The target is a FabA-like domain-containing protein from Methylomagnum ishizawai.

Target sequence: MEFTIPQQHPALAGHFPGRPIVPGVVVLDEVLALLARIEPARRVSGIVSAKFTGILAPGEACRVEFEPRADGGVRFICVAAGRPIASGLLALLPP

Starting nanobody, numbered sequentially along the chain: QVKLEESGGGSVQAGGSLRLSCAASGHIFSIYLMGWFRQVPGKEREGVARILSRSGSTWYADSVRDRFTISQDNAKNTVYLQMNSLKLEDTAIYYCTLIGQLPYPDGEIFQVWGQGTQVTVSS

Here is the predicted structure of the unmutated complex.
Amino acid sequence: MEFTIPQQHPALAGHFPGRPIVPGVVVLDEVLALLARIEPARRVSGIVSAKFTGILAPGEACRVEFEPRADGGVRFICVAAGRPIASGLLALLPP
Amino acid sequence: QVKLEESGGGSVQAGGSLRLSCAASGHIFSIYLMGWFRQVPGKEREGVARILSRSGSTWYADSVRDRFTISQDNAKNTVYLQMNSLKLEDTAIYYCTLIGQLPYPDGEIFQVWGQGTQVTVSS
Repeated sequence: MEFTIPQQHPALAGHFPGRPIVPGVVVLDEVLALLARIEPARRVSGIVSAKFTGILAPGEACRVEFEPRADGGVRFICVAAGRPIASGLLALLPP
Repeated sequence: QVKLEESGGGSVQAGGSLRLSCAASGHIFSIYLMGWFRQVPGKEREGVARILSRSGSTWYADSVRDRFTISQDNAKNTVYLQMNSLKLEDTAIYYCTLIGQLPYPDGEIFQVWGQGTQVTVSS
């Protein structure tokens, strides 16, 4: 499961001319949107934690993996070209 | 630090409309997510709608899609939730939230919540 942020994305304007960086909240928004597409019956009740540990460039493919948790939530992990980008925990309502 | 001021709640009959507002103030970065969760007493909060600043990209829970519209006023760091065709199951406390990010390199997300606004839909 992957997403890519285009270079012309409105959230990138004015953010580091010459070296555009995808903001972490944009990555989080894409993760949430992807989860909603693959599990439309599951609803997010909260963002437990999120950490952004790597830089994602515009145009770079970001792979997202979701790992179910015993408490019913999900862990997400974002990787681009073998580099960790982000990870976090989402709380979900029961189906 | 960021503060959220909510308004617009109240009571309405089924089929009616309400408009919620949430204004953010304080140290606001240029990129953030704003939106609403709602909570029925005794249940967990659930996401309702959100909007990404700058781009205006939106998301809606399936239960409110086509009835609720989220929008923003860029100059005021304010978002609005237009709630039409309200149903009994929309009765809840609606909490505005903002998700922002501290500057790189730490990159930590912060989340702020409003005080909550009661919406009551009656038959």

All structures and outcomes here are computed from models of the binding interface, and none is measured.

The first variant combines R54G in CDR2 with Y104V in CDR3, and it ranks worse than the starting design. The binder's R54 hydrogen-bonds to the backbone of target A13, which glycine has no side chain to reach. Y104 rests on target I55, while the shorter valine finds no stable contact. Either loss could be responsible, and the starting design remains the current lead.

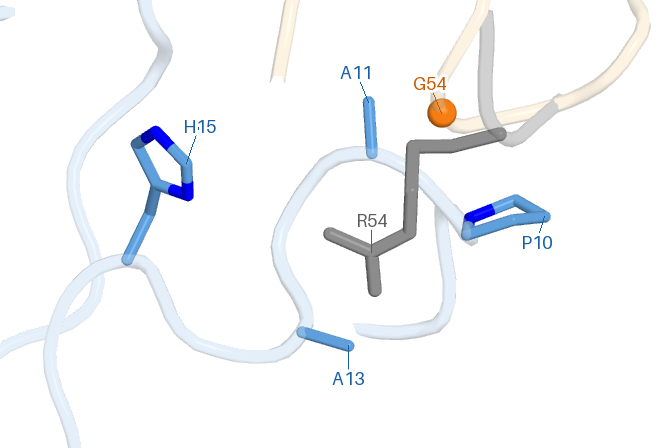
R54G near target P10, A11, A13 and H15, with the old side chain gray, the new one orange and target residues blue. In every panel, a dashed line is a polar contact in that particular model; the text follows the consensus of the predictions, so the two can differ.

S57L, in CDR2, is predicted to diminish binding. The serine only grazes target D29, whereas leucine lies against target H9. Other packing appears too, but the binder's R54 loses its hydrogen bond to target A13. The larger side chain may shift the loop at a cost that outweighs the new contacts.

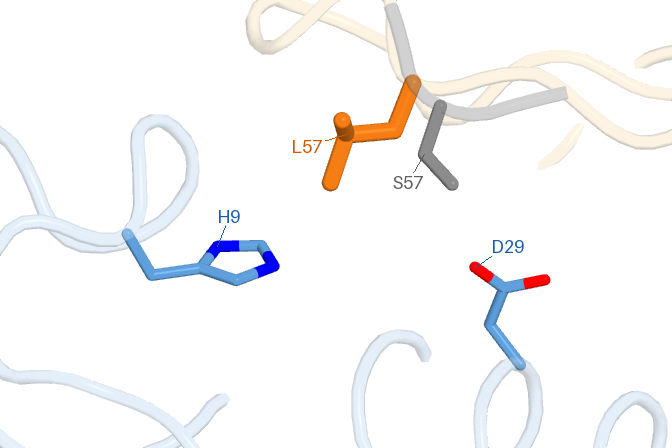
S57L with target H9 and D29.

Y32E, in CDR1, ranks far lower. The tyrosine makes only slight contact with target V25, yet with glutamate no reliable binding pose emerges. A charge may be unwelcome beside this nonpolar patch, or the ring may support the binder's own loops.

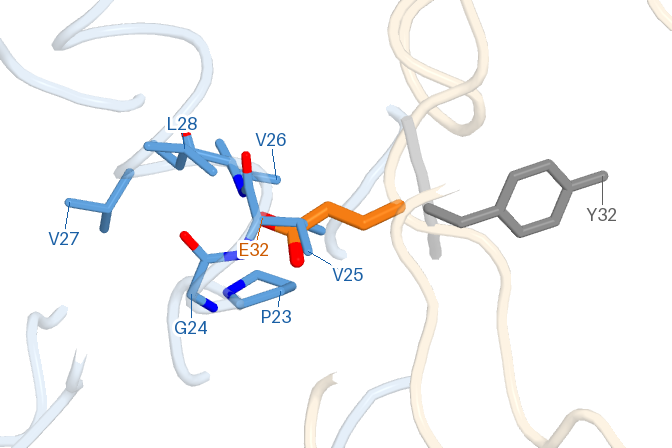
Y32E, laid onto the earlier design's pose, beside target P23 through L28.

The neighboring CDR1 change, I31L, brings a predicted loss. Isoleucine nestles among target A11, H15, P23 and V25, and leucine keeps only A11 and P23. The side chains are equal in size but branch differently, so shape seems to matter here.

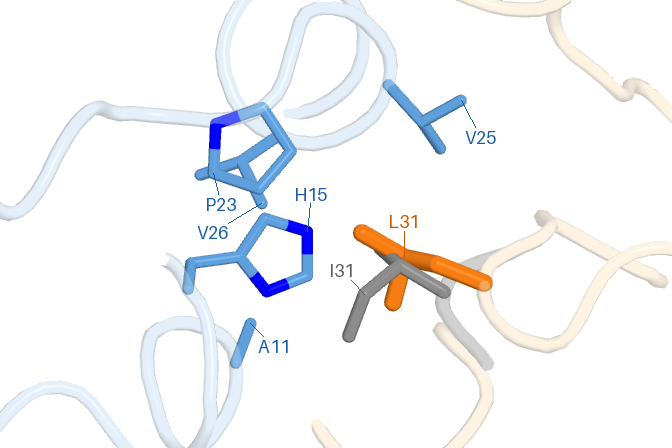
I31L among target A11, H15, P23, V25 and V26.

Y104W is predicted to be tolerated, ranking about level with the current lead, and is not kept. Both rings lie on target I55, so the larger aromatic surface apparently adds little.

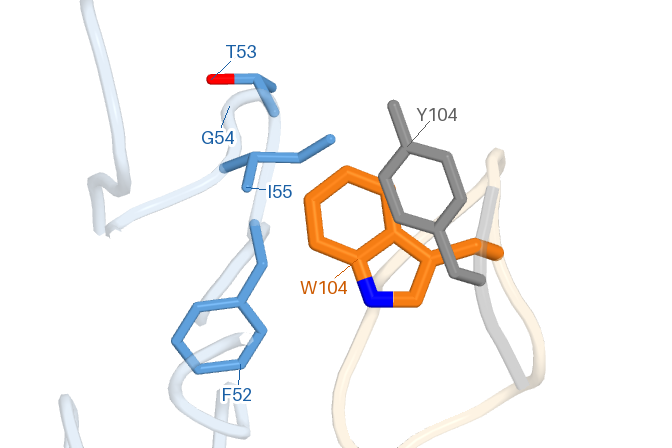
Y104W beside target F52, T53, G54 and I55.

G100P, in CDR3, ranks better and becomes the current lead. Glycine and proline alike only brush target V25, but their neighbors gain contacts: binder I99 now meets target I47, and binder Q101 settles against target P23 and V25. Proline restricts the backbone, which may hold the loop in a shape that suits this surface. The binder's R38 also no longer sits near the like-charged target R43, though it moves away in the Y104W variant too, without benefit.

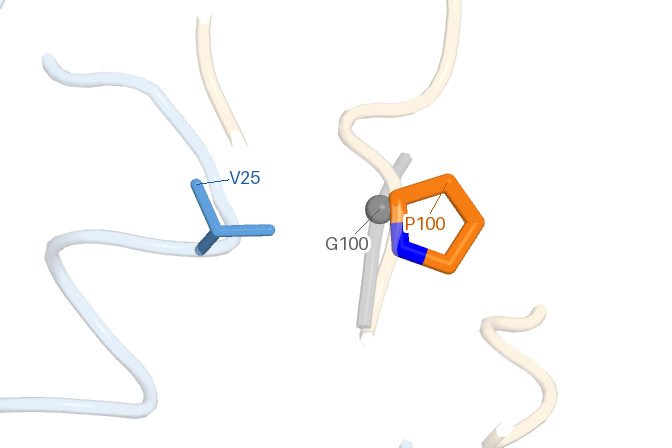
G100P next to target V25.

Together, G107S and I109R in CDR3 are predicted to be very damaging. In the current lead, G107 and I109 form backbone hydrogen bonds with target F52 and A50, respectively, running along a target strand, and the I109 side chain leans on F52. The variant has no dependable pose. Placing a long, charged arginine at a hydrophobic contact is a plausible cause, but the changes are not tested separately.

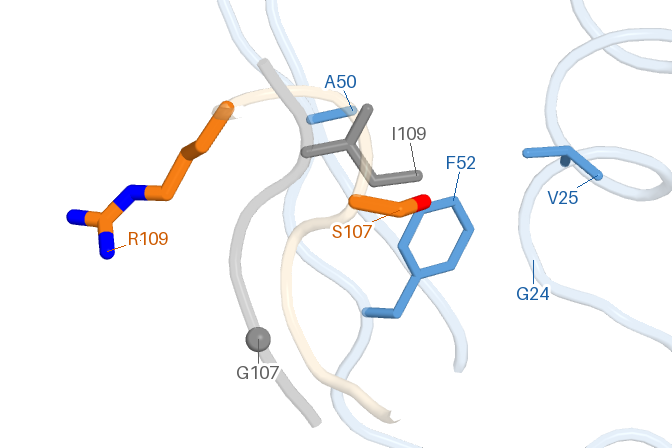
I109R and G107S, laid onto the earlier design's pose, with target G24, V25, A50 and F52.

L33F, in CDR1, gives a large predicted loss. Leucine sits against target D29 in a helix, while phenylalanine contacts V25, L28 and L32 instead. Meanwhile, binder I99 loses its packing on target L28 and I47, and binder Q111 loses a hydrogen bond to the I47 backbone. The ring probably crowds CDR3, so a residue can gain contacts while the interface as a whole suffers.

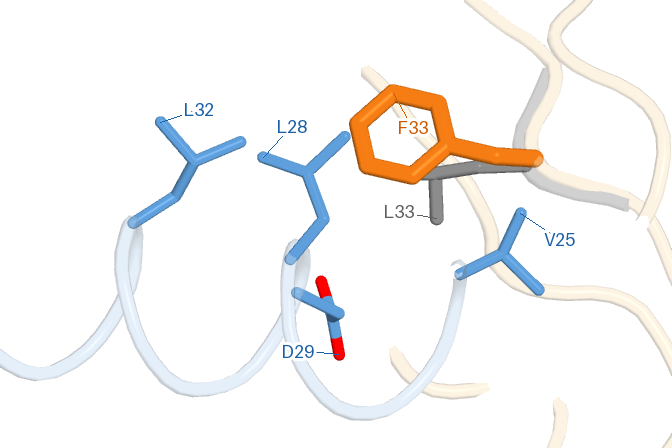
L33F with target V25, L28, D29 and L32.

D106M and F110Y, both in CDR3, are predicted to boost binding, and both pass into the current lead. The aspartate hardly reaches target F52, whereas methionine stretches across F52, T53 and G54. A flexible, nonpolar side chain should suit that surface better than a short acid. Neither residue at binder position 110 contacts the target consistently. Elsewhere, binder R54 gains a hydrogen bond to the backbone of target P10, while binder I99 and Q111 lose contacts with target I47. Methionine offers the more visible explanation, but the gain belongs to the pair.

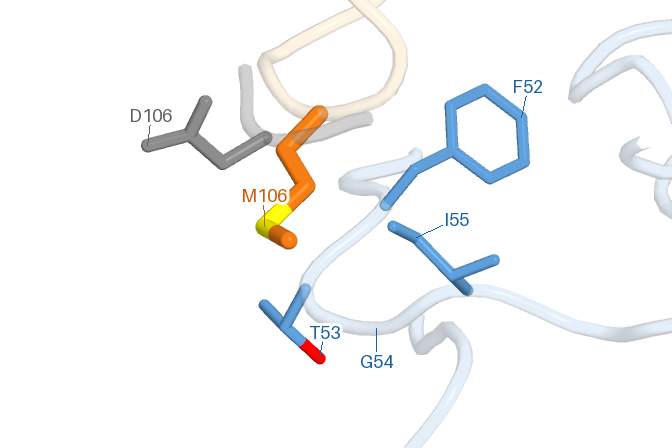
D106M against target F52, T53, G54 and I55.

The variant with L33Y and G107A ranks far worse. In the current lead, L33 fits against target V25, L28 and D29, and G107 pairs with the backbone of target F52. After the changes, the complex cannot be placed with confidence. Tyrosine may be too bulky, as phenylalanine seems to be, though the added methyl group at position 107 could also contribute.

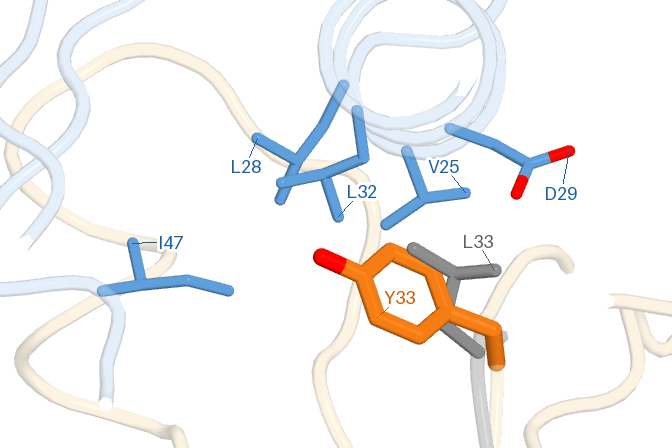
L33Y, laid onto the earlier design's pose, near target V25, L28, D29, L32 and I47.

Pairing I31N with the CDR3 change L102W is predicted to diminish binding sharply. Asparagine keeps contact with target A11 and P23 and adds a hydrogen bond to the A11 backbone, but loses H15, as leucine does at this position. L102 only skims target F52, and tryptophan makes no lasting contact. A polar group in a mostly nonpolar niche, or a poorly accommodated ring, may be costly, but the contacts alone do not explain so large a drop.

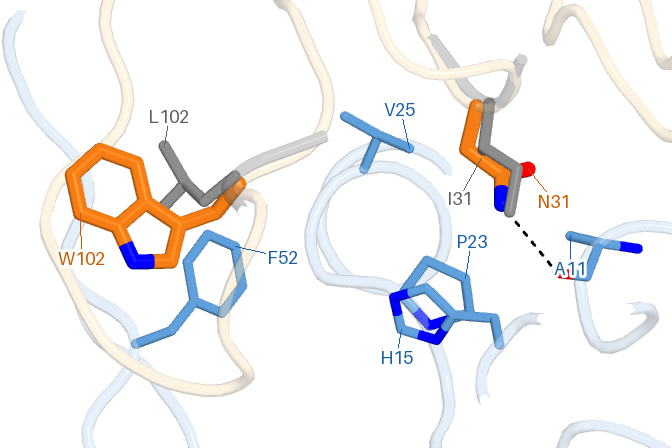
I31N and L102W with target A11, H15, P23, V25 and F52.

L52R in CDR2, combined with L102M, ranks much lower. The binder's L52 makes a hydrophobic contact with target V26, while L102 lies at the edge of target F52. No trustworthy pose is found for the variant. Burying arginine against valine looks the harsher change, although L102M cannot be cleared, since both variants altering that position fare badly.

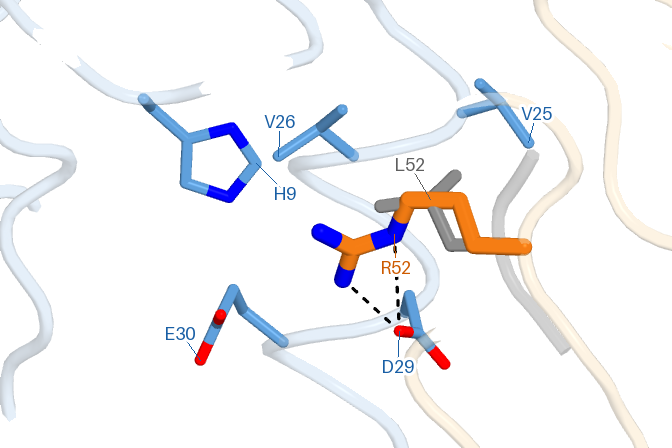
L52R near target H9, V25, V26, D29 and E30.

L33Y together with the CDR3 change P105S is another large predicted loss. The changes remove the leucine that fits target V25, L28 and D29 and the proline that rests on target I55, and the model settles on no convincing arrangement. Serine may loosen the loop, but every variant with an aromatic ring at binder position 33 ranks far lower, which suggests limited room there.

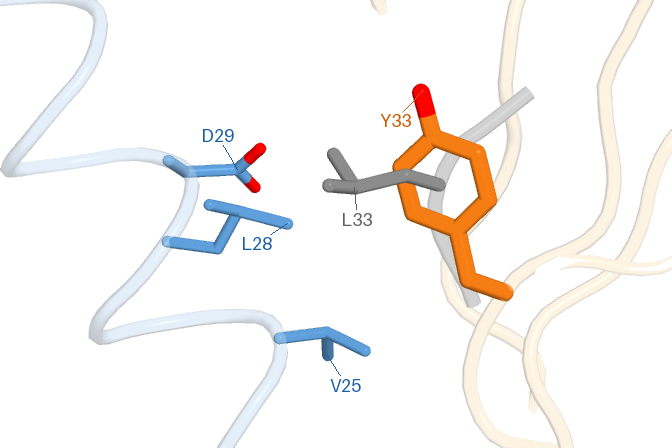
L33Y beside target V25, L28 and D29.

E108K, in CDR3, leaves the ranking essentially unchanged and is not carried forward. Glutamate lies against target K51 without a salt bridge, and lysine only lightly touches target A50 and K51. That the charge can be reversed suggests this side chain contributes little.

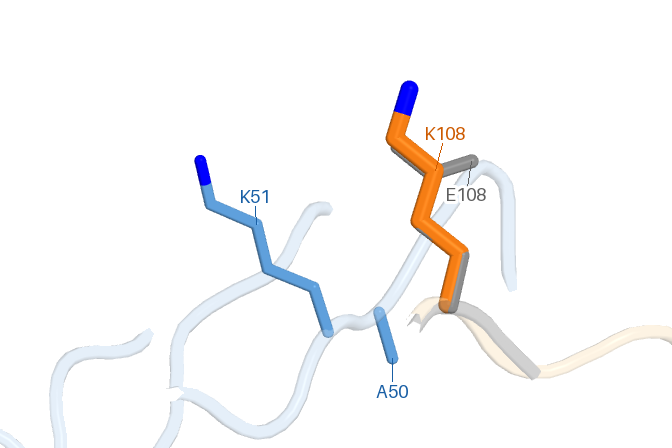
E108K with target A50 and K51.

With P105Y and G107S, the design ranks worse. Tyrosine fails to replace the proline's contact with target I55, and binder M106, between the two changes, comes away from target F52, T53 and G54. Serine retains the backbone hydrogen bond to F52, so glycine is not strictly required for that bond. The pair seems to reshape the loop tip and cost it its packing.

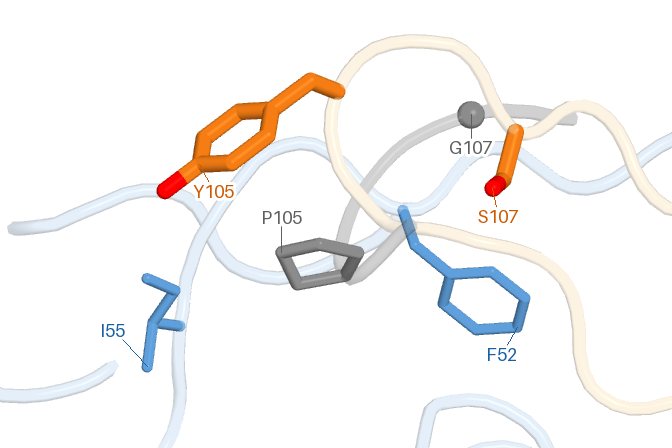
G107S and P105Y near target F52 and I55.

R54Q with the CDR3 change I99F is predicted to be damaging. Glutamine stays against target P10 and A11 but lacks the arginine's hydrogen bond to the P10 backbone. Phenylalanine turns the isoleucine's marginal contacts into packing on target L28, I47, A50 and F52, and binder Q111 regains its hydrogen bond to I47. The lost arginine bond or strain from the ring may outweigh these additions, and the current lead stands.

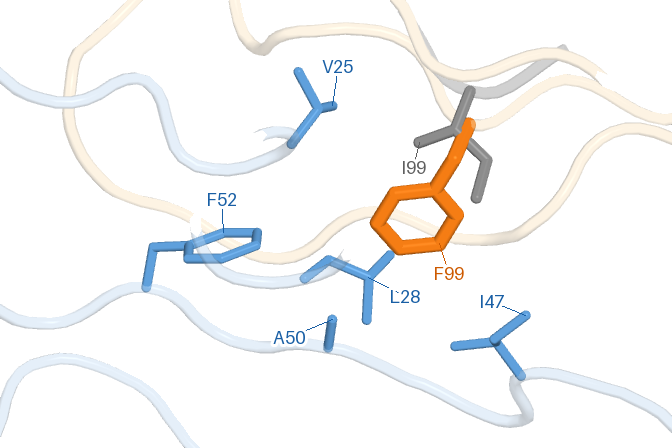
I99F among target V25, L28, I47, A50 and F52.

The best design overall carries G100P, D106M and F110Y. It ranks far higher than the start, and its predicted interface has moderate confidence.

Final sequence: QVKLEESGGGSVQAGGSLRLSCAASGHIFSIYLMGWFRQVPGKEREGVARILSRSGSTWYADSVRDRFTISQDNAKNTVYLQMNSLKLEDTAIYYCTLIPQLPYPMGEIYQVWGQGTQVTVSS

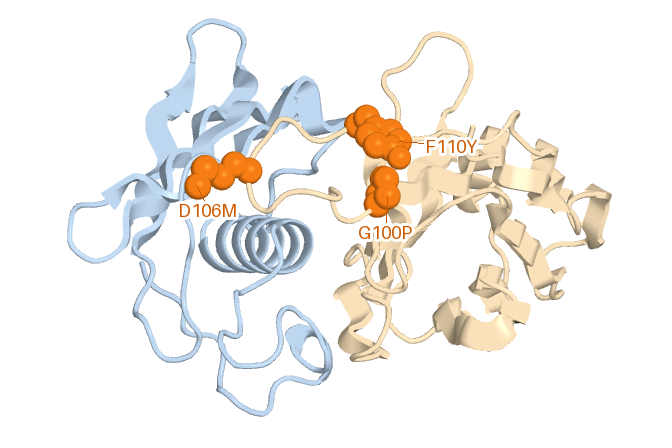
The final complex, with the target pale blue, the binder pale orange and the side chains that differ from the start as orange spheres.

Against this target, the predictions favor a CDR3 that follows the target strand, with binder G107 and I109 bonding to the backbone of F52 and A50. Proline at binder position 100 helps, apparently by shaping the loop, while Q101 bonds to the backbone of target G24 and V25. The best-ranked loop also offers nonpolar side chains, P105, M106 and I109, to target A50, F52 and T53 through I55. Position 108 accepts either charge, and position 104 either tyrosine or tryptophan.

Around the target's helices, the models favor closely fitting aliphatic residues: binder I31 against A11, H15 and P23, L33 against V25, L28 and D29, and L52 against V26. Binder R54 seems worth keeping for its bond to the target backbone. The best design also retains salt bridges from binder R50 to target D29 and from binder E46 to target R43, plus framework contacts along target V44 through G46, though no variant changes those binder residues.

The predictions argue against aromatic rings at binder position 33, leucine at 31 or 57, and glutamate at 32. Less certainly, because the changes come in pairs, they also disfavor arginine at 52 or 109 and replacing L102, P105 or G107. Added packing is a poor bargain in these models when it displaces existing contacts.